The target is UPF0346 protein HMPREF9708_01394 from Aerococcaceae.

Target sequence: MGASFYEFILRYKDEEANDPMSRLANQISQDRTFPKQSQDFDQLSTYMEQNSDYSRMLTLFDDAWQTFQEIS

Starting nanobody, numbered sequentially along the chain: QVQLVESGGGLVQAGGSLRLSCAASGFIDPGSLMAWFRRAPGKEREFVAAIILITGATFYTDSVKGRFTISRDHAKNTVSLQMNSLRPEDTAVYYCATLDPLYAGKYWGQGTRVTVSA

Here is the predicted structure of the unmutated complex.
């Protein structure tokens, strides 16, 4: 079993940086309800659409997911 | 280790253009984000633009959209920032940075100064 998206995205965490990937990673790292074991794009996308903490991050999530798949 | 060297900074009049370059030495993971940040006098460092190397996806802070363009030259292992329609508010030291997901850290260049005169 390869790394999860959760494990992947947390490698971009940097609370002192405002670049988009660090911001997404920081938000996910603080989210106690994030589906950490999910490998399902639709599940994660729906979770973020329904959670206001991810406002304006859906396109960014799409880009991050694409990156995850291409280096996995 | 990756070393980053910025170039292309200088003095320019408002409305003018500059092109910044960031040369990377060493291996850069294709999943890396390469980005430009800037620090104006008396302000905190802020994000300007970024590109994800493997996908080519680009991101910009709102104040530079439509004026700045980030691009990558695969052959030269460089990332460039084309800055058009410059304003005095763009005056800052510009830093190139990479976030390499394999090392869980960010590497920074020394910075290049951009001054935009009225």
């Amino acid at each position: 079993m390869g790394a999860s998206f959760y494990e992947f995205i947390l490698r971009y965490k940097d609370e002192e940086a405002n670049d988009p990937m660090s911001r997404l990673a920081n938000q996910i790292s603080q989210d106690r309800t994030f589906p950490k074991q999910s490998q399902d794009f639709d599940q994660l996308s729906t979770y973020m659409e329904q959670n206001s903490d991810y406002s304006r991050m859906l396109t960014l999530f799409d880009d991050a997911w694409q990156t995850f798949q291409e280096i996995s | 280790q990756v070393q980053l060297v910025e170039s292309g900074g200088g003095l320019v009049q408002a409305g003018g253009s500059l092109r910044l370059s960031c040369a990377a030495s060493g291996f850069i993971d294709p999943g890396s984000l390469m980005a430009w940040f800037r620090r104006a006098p008396g302000k905190e460092r802020e994000f300007v633009a970024a590109i994800i190397l493997i996908t080519g996806a680009t991101f910009y802070t709102d104040s530079v959209k439509g004026r700045f363009t980030i691009s990558r030259d695969h052959a030269k292992n460089t990332v460039s920032l084309q800055m058009n329609s410059l304003r005095p508010e763009d005056t800052a030291v510009y830093y190139c940075a990479t976030l390499d997901p394999l090392y869980a850290g960010k590497y920074w260049g020394q910075g290049t100064r951009v001054t935009v005169s009225a």

All structures and binding effects here are computed, not measured.

## Leu102

What is the expected effect of changing binder leucine 102 to alanine, where CDR3 grazes target Arg11? Binding is predicted to stay about the same, so the starting design stands. Alanine makes no lasting contact, suggesting that the leucine contributes little.

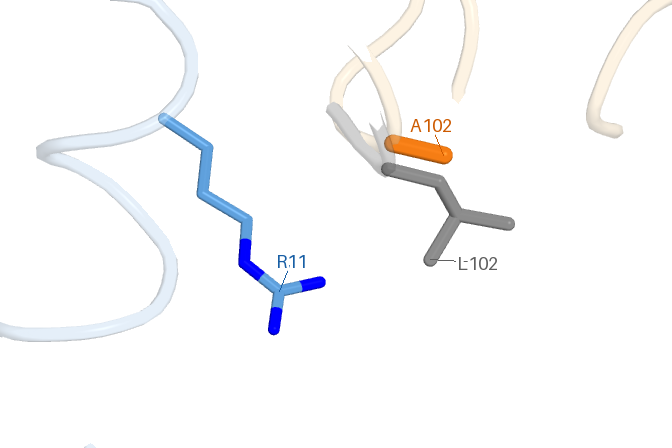
Leucine 102 (gray) to alanine (orange), with target Arg11 (blue). The close-ups each come from a single predicted structure, whose polar contacts are dashed; the discussion ignores those that don't recur across predictions.

## Phe59

In CDR2, the binder's Phe59 rests against target Pro20, Leu60 and Asp63. Would you expect phenylalanine 59 to histidine to help? No, predicted engagement seems unaffected, and the mutant is set aside. Histidine still meets Pro20 and Leu60 but swaps packing on Asp63 for a hydrogen bond, apparently an even trade.

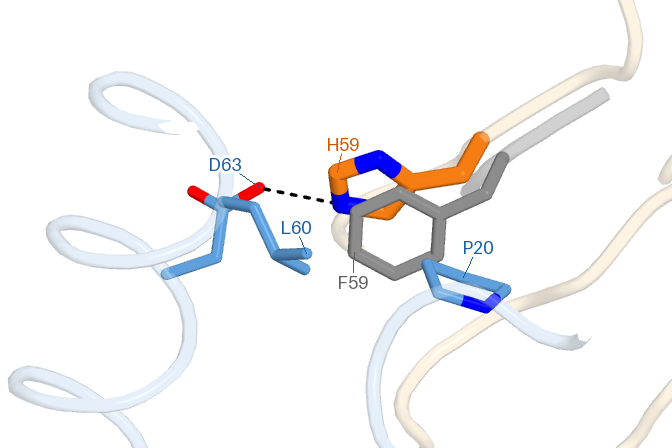
Phenylalanine 59 to histidine, with target Pro20, Leu60 and Asp63.

## Leu99 and tryptophan

What is the verdict on leucine 99 to tryptophan, where CDR3 leans on target Tyr12? The prediction is neutral, and leucine stays. Tryptophan reaches target Asp19 as well as Tyr12, but Asp19 loses its contact with binder Leu33 and its salt bridge to binder Lys106, which may cancel the gain.

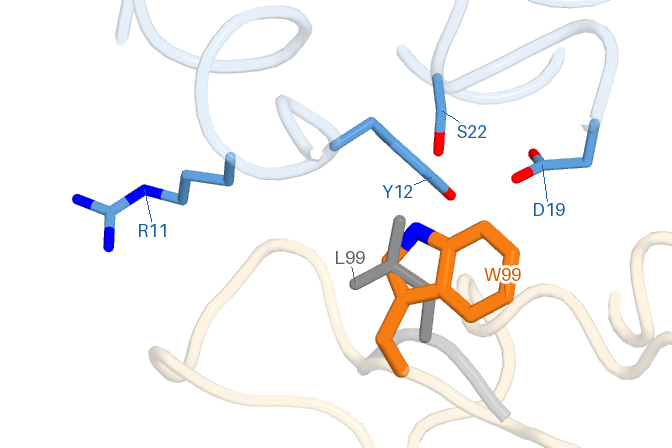
Leucine 99 to tryptophan, with target Tyr12 and Asp19.

## Leu99 and histidine

Does leucine 99 to histidine, at the same contact with target Tyr12, make a better binder? No, the two are modelled as on par, so leucine remains. Histidine touches target Tyr12 and Asp14 and hydrogen-bonds to the Tyr12 backbone. Stripping water from a polar ring may offset these additions.

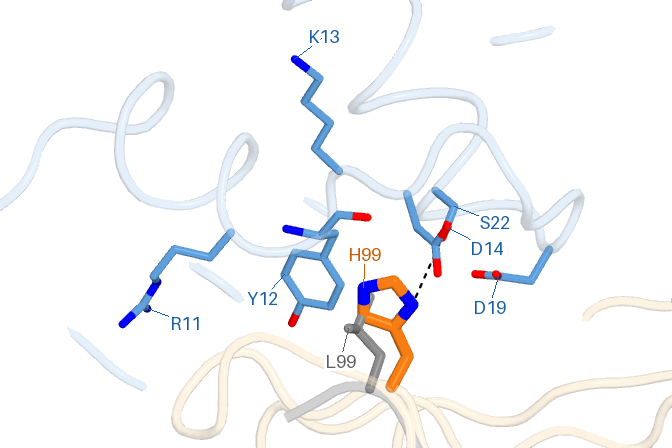
Leucine 99 to histidine, with target Tyr12 and Asp14.

## Pro101

The binder's Pro101, in CDR3, lies against target Arg11 and Tyr12. Does proline 101 to valine compromise binding? No, it is predicted to match the best design so far, which is retained. Valine holds only Arg11, and nearby contacts rearrange, with gains and losses that seem to balance.

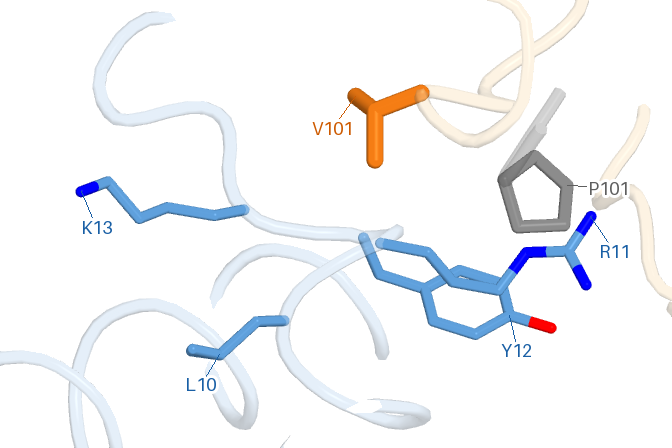
Proline 101 to valine near target Arg11 and Tyr12, with the old binder laid onto the new pose.

## Asp100

The binder's Asp100, also in CDR3, has no stable target contact. Does aspartate 100 to glycine strengthen or weaken the complex? It strengthens the modelled complex, giving a new best design so far. Glycine only brushes target Arg11. Binder Leu99 takes over from Leu33 and Phe37 against target Asp19, and binder Ile52 eases off target Thr67. These contacts do not explain the gain, but glycine may relax the loop or remove a charge unwelcome near an acidic surface.

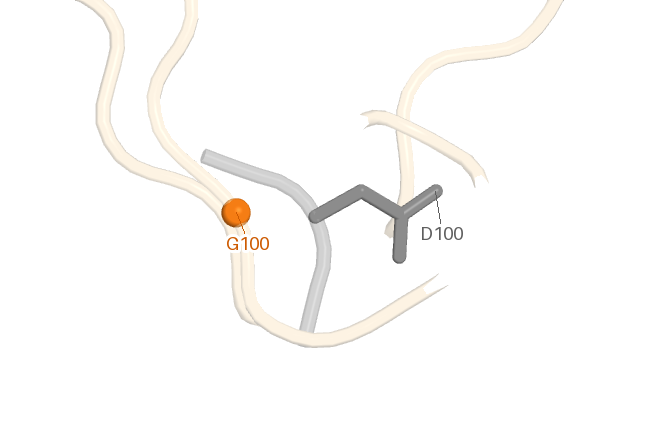
Aspartate 100 to glycine, with no target residue close enough to draw.

## Ala57

What effect is expected from alanine 57 to tyrosine, where CDR2 sits against target Asp63? It is expected to diminish binding, so alanine stays. Tyrosine keeps Asp63 and adds target Gln66, so the contacts alone do not account for the loss. The ring may be too bulky here.

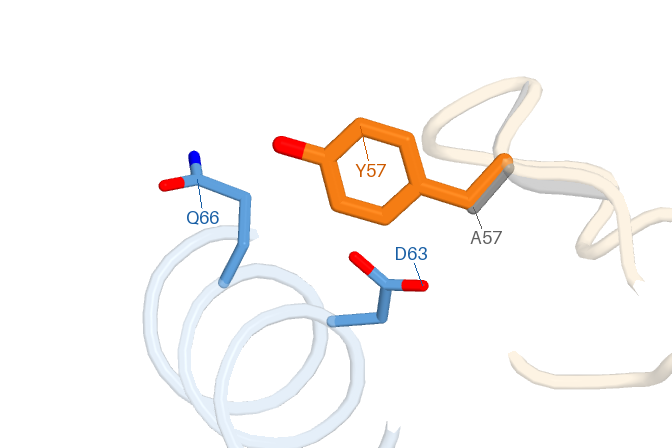
Alanine 57 to tyrosine, with target Asp63 and Gln66.

## Thr55 and Lys106

Binder Thr55 in CDR2 touches target Gln66 and Thr67, while Lys106 in CDR3 forms a salt bridge with target Asp14. Would threonine 55 to serine plus lysine 106 to asparagine help engagement? No, the pair is predicted to hinder it and is dropped. Serine hydrogen-bonds to Thr67 but loses Gln66, and asparagine replaces the salt bridge with a hydrogen bond. Lost packing, lost charge attraction or both could be responsible.

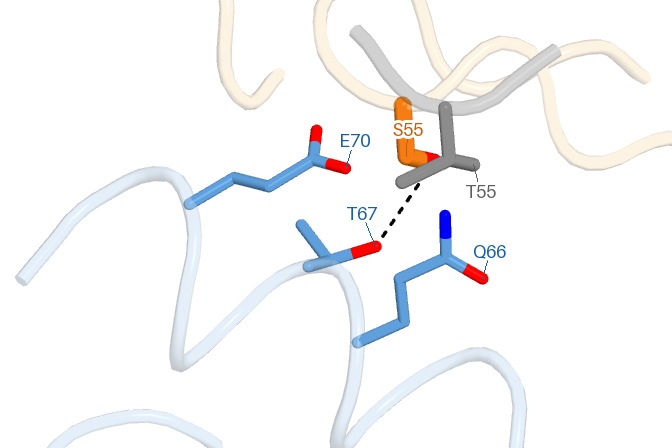
Threonine 55 to serine, with target Gln66, Thr67 and Glu70.

## Pro101 and phenylalanine

What is the verdict on proline 101 to phenylalanine, where the binder meets target Arg11 and Tyr12? Computed binding is essentially unchanged, and proline stays. The ring keeps both contacts and extends to target Phe8 and Ile71. Losing proline's rigidity may offset the extra packing.

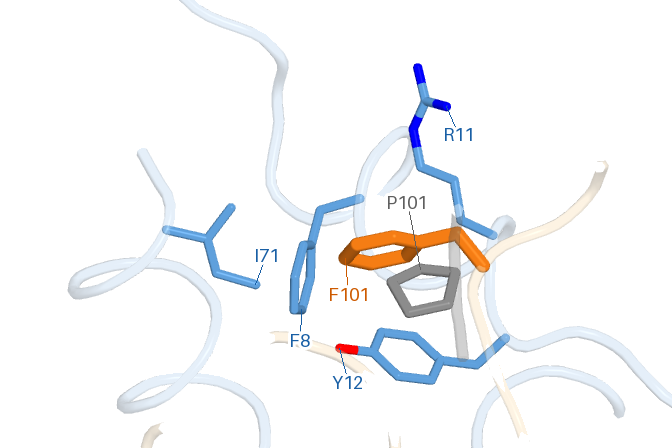
Proline 101 to phenylalanine, with target Phe8, Arg11, Tyr12 and Ile71.

## Ile52 and Ile54

In CDR2, Ile52 lightly touches target Met21, Asp63 and Thr67, and Ile54 rests on target Glu70 and Ile71. Does isoleucine 52 to aspartate with isoleucine 54 to arginine give a better binder? No, it is predicted to be far poorer and is discarded. No reliable pose emerges, so the new contacts are unknown. Charges probably suit this partly nonpolar helical surface poorly, though neither mutation can be blamed alone.

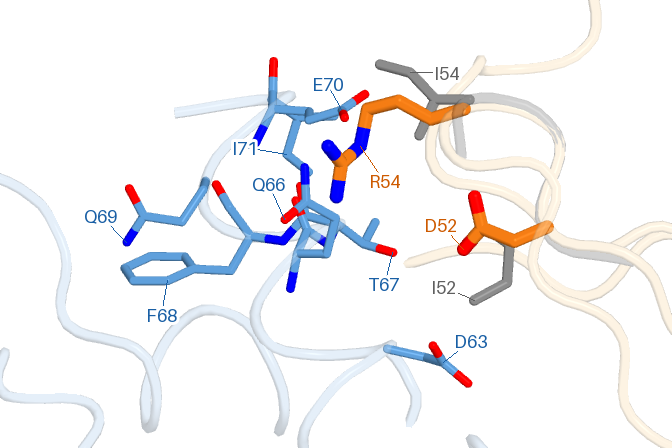
Isoleucine 52 to aspartate and isoleucine 54 to arginine, laid onto the earlier pose, with target Asp63, Thr67, Glu70 and Ile71.

## Gly31

In CDR1, the Gly31 backbone hydrogen-bonds to target Tyr12. Does glycine 31 to serine compromise binding? No, predicted binding matches the best design so far, which keeps its glycine. Serine preserves the bond and touches target Ile71, suggesting room for a small side chain. Elsewhere, binder Asp62 gains a salt bridge to target Arg56.

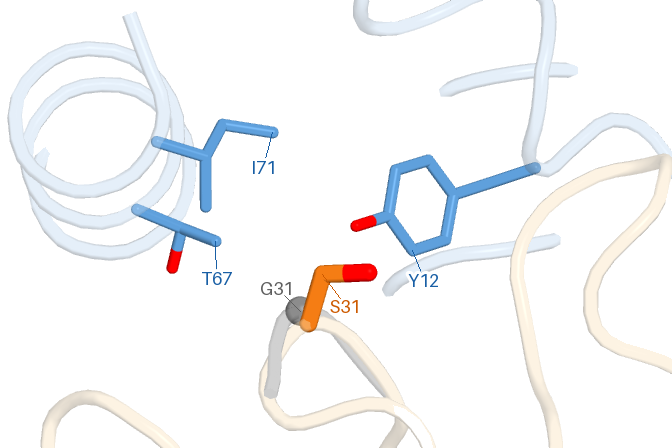
Glycine 31 to serine, with target Tyr12, Thr67 and Ile71.

## Gly31 and Pro101

Binder Gly31 and Pro101 both meet target Tyr12, and the proline also touches target Arg11. Does glycine 31 to valine with proline 101 to lysine strengthen or weaken the complex? It greatly weakens the modelled complex and is not kept. Valine retains the backbone bond and presses on target Thr67 and Ile71. Lysine loses Tyr12 and gains a backbone hydrogen bond to Arg11, but brings like charges together. Crowding, repulsion or both may be at work.

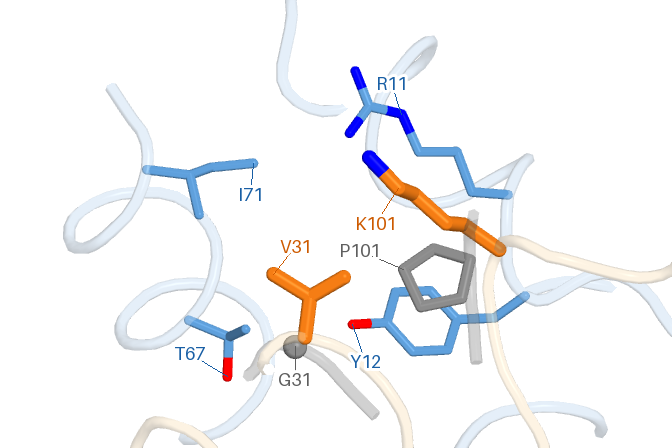
Glycine 31 to valine and proline 101 to lysine, with target Arg11, Tyr12, Thr67 and Ile71.

## Ile54 and Thr55

Binder Ile54 covers target Glu70 and Ile71, and neighbouring Thr55 covers target Gln66 and Thr67. What is the expected effect of isoleucine 54 to lysine with threonine 55 to tyrosine? Binding is expected to fall sharply, so both are rejected. The mutant cannot be placed with confidence. A positive charge at position 54 is again suspect, but tyrosine's bulk could also matter.

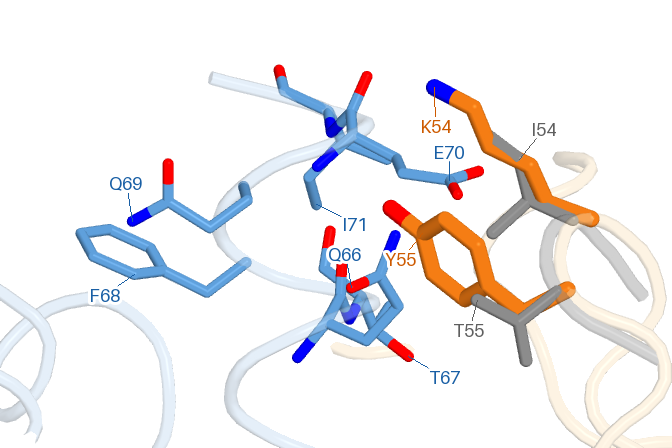
Isoleucine 54 to lysine and threonine 55 to tyrosine, laid onto the earlier pose, with target Gln66, Thr67, Glu70 and Ile71.

## Phe59 and Lys106

Binder Phe59 contacts target Pro20, Leu60 and Asp63, while binder Lys106 pairs with target Asp14. Would you expect phenylalanine 59 to histidine plus lysine 106 to arginine to help? Yes, predicted engagement improves, and both are carried forward. Histidine hydrogen-bonds to Asp63 as before. Arginine forms salt bridges with target Asp14 and Asp19 and a hydrogen bond to target Ser22. Histidine's earlier neutral result points toward arginine's broad charged group, but arginine is never tested alone.

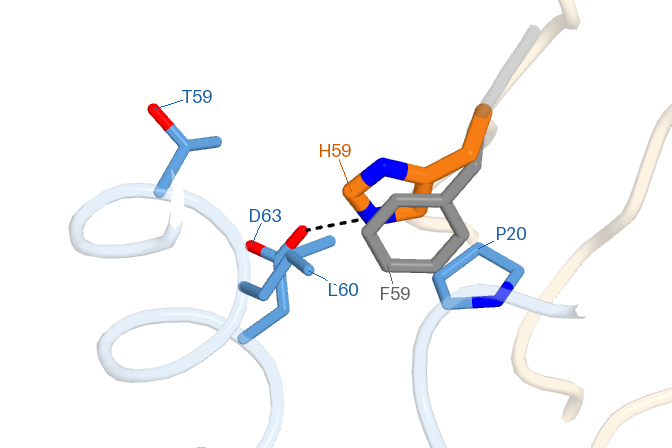
Phenylalanine 59 to histidine, with target Pro20, Thr59, Leu60 and Asp63.

## Leu102 revisited

Binder Leu102 now has no persistent target contact. What is the verdict on leucine 102 to alanine in this setting? The prediction is favourable: binding improves, making this the best design so far. The alanine backbone hydrogen-bonds to the backbone of target Arg11. Since this mutation is neutral in the starting design, the intervening changes may let CDR3 settle differently.

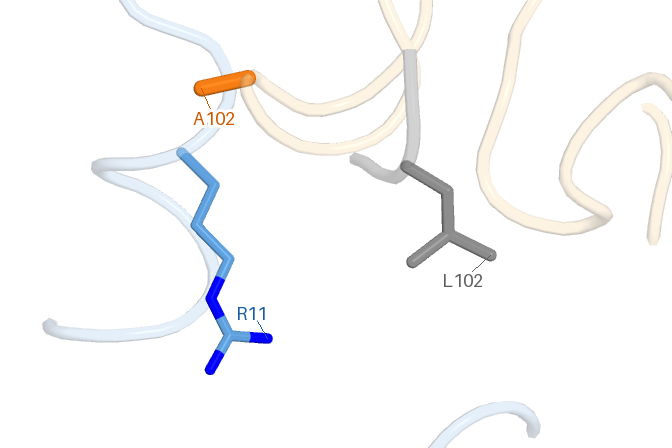
Leucine 102 to alanine near target Arg11, with the old binder laid onto the new pose.

## Leu33

Does leucine 33 to tyrosine, where CDR1 rests on target Met21, make a better binder? No, it is modelled as a far poorer one, and leucine stays. Tyrosine contacts target Tyr12, Asp19 and Met21 and hydrogen-bonds to Asp19 and Ser22. However, binder Phe37, Ile52 and Tyr103 lose their packing against target Ala17, Asp63 and Arg11, respectively. The larger ring may wedge the surfaces apart.

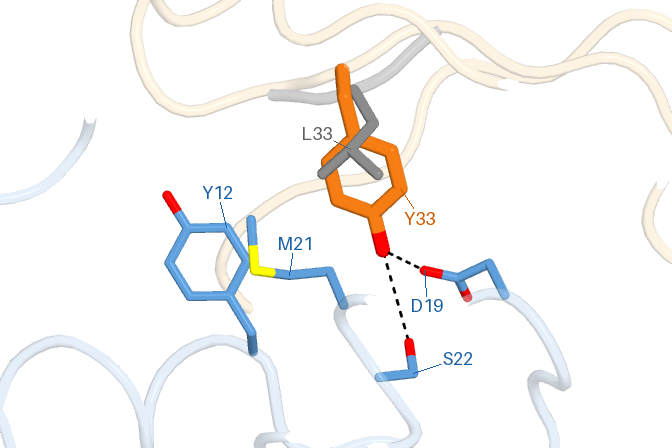
Leucine 33 to tyrosine, with target Tyr12, Asp19, Met21 and Ser22.

## What the target asks of a binder

The best design overall combines phenylalanine 59 to histidine, aspartate 100 to glycine, leucine 102 to alanine and lysine 106 to arginine. It is predicted to bind far better than the starting design, with a confidently modelled interface.

Final sequence: QVQLVESGGGLVQAGGSLRLSCAASGFIDPGSLMAWFRRAPGKEREFVAAIILITGATHYTDSVKGRFTISRDHAKNTVSLQMNSLRPEDTAVYYCATLGPAYAGRYWGQGTRVTVSA

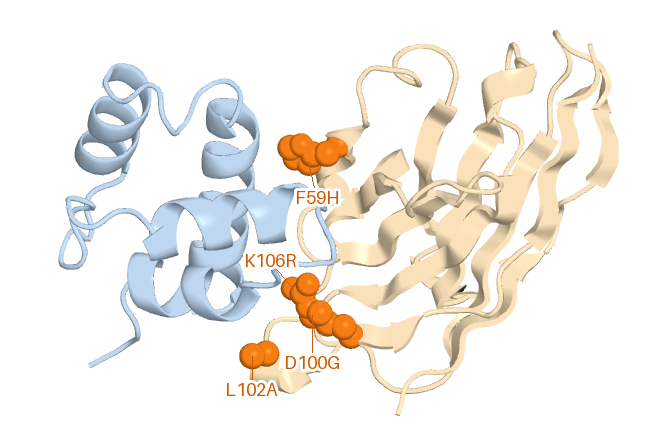
The final complex, with the target pale blue, the binder pale orange and side chains that differ from the start as orange spheres.

The predictions favor a binder that spans the target's acidic loop and the neighbouring helices. CDR3 holds target Arg11, Tyr12, Asp14 and Asp19, and fares best with glycine at 100, alanine at 102 and a positive arginine at 106. Binder positions 99 and 101 accept several uncharged side chains without clear gain. Framework Phe37 and Phe47 cover target Ala17, Asp19 and Pro20, though no alternatives are tested.

Along the target helix from Thr59 to Ile71, the predictions favor nonpolar isoleucines at binder positions 52 and 54, compact residues at 55 and 57, and a ring at 59. In CDR1, they favor glycine or serine at 31, beside target Tyr12, and leucine at 33, against target Met21.

They argue against tyrosine at binder positions 33 and 57. On the less certain evidence of paired mutations, they also discourage charges at 52 and 54, lysine at 101, and loss of the charge at 106.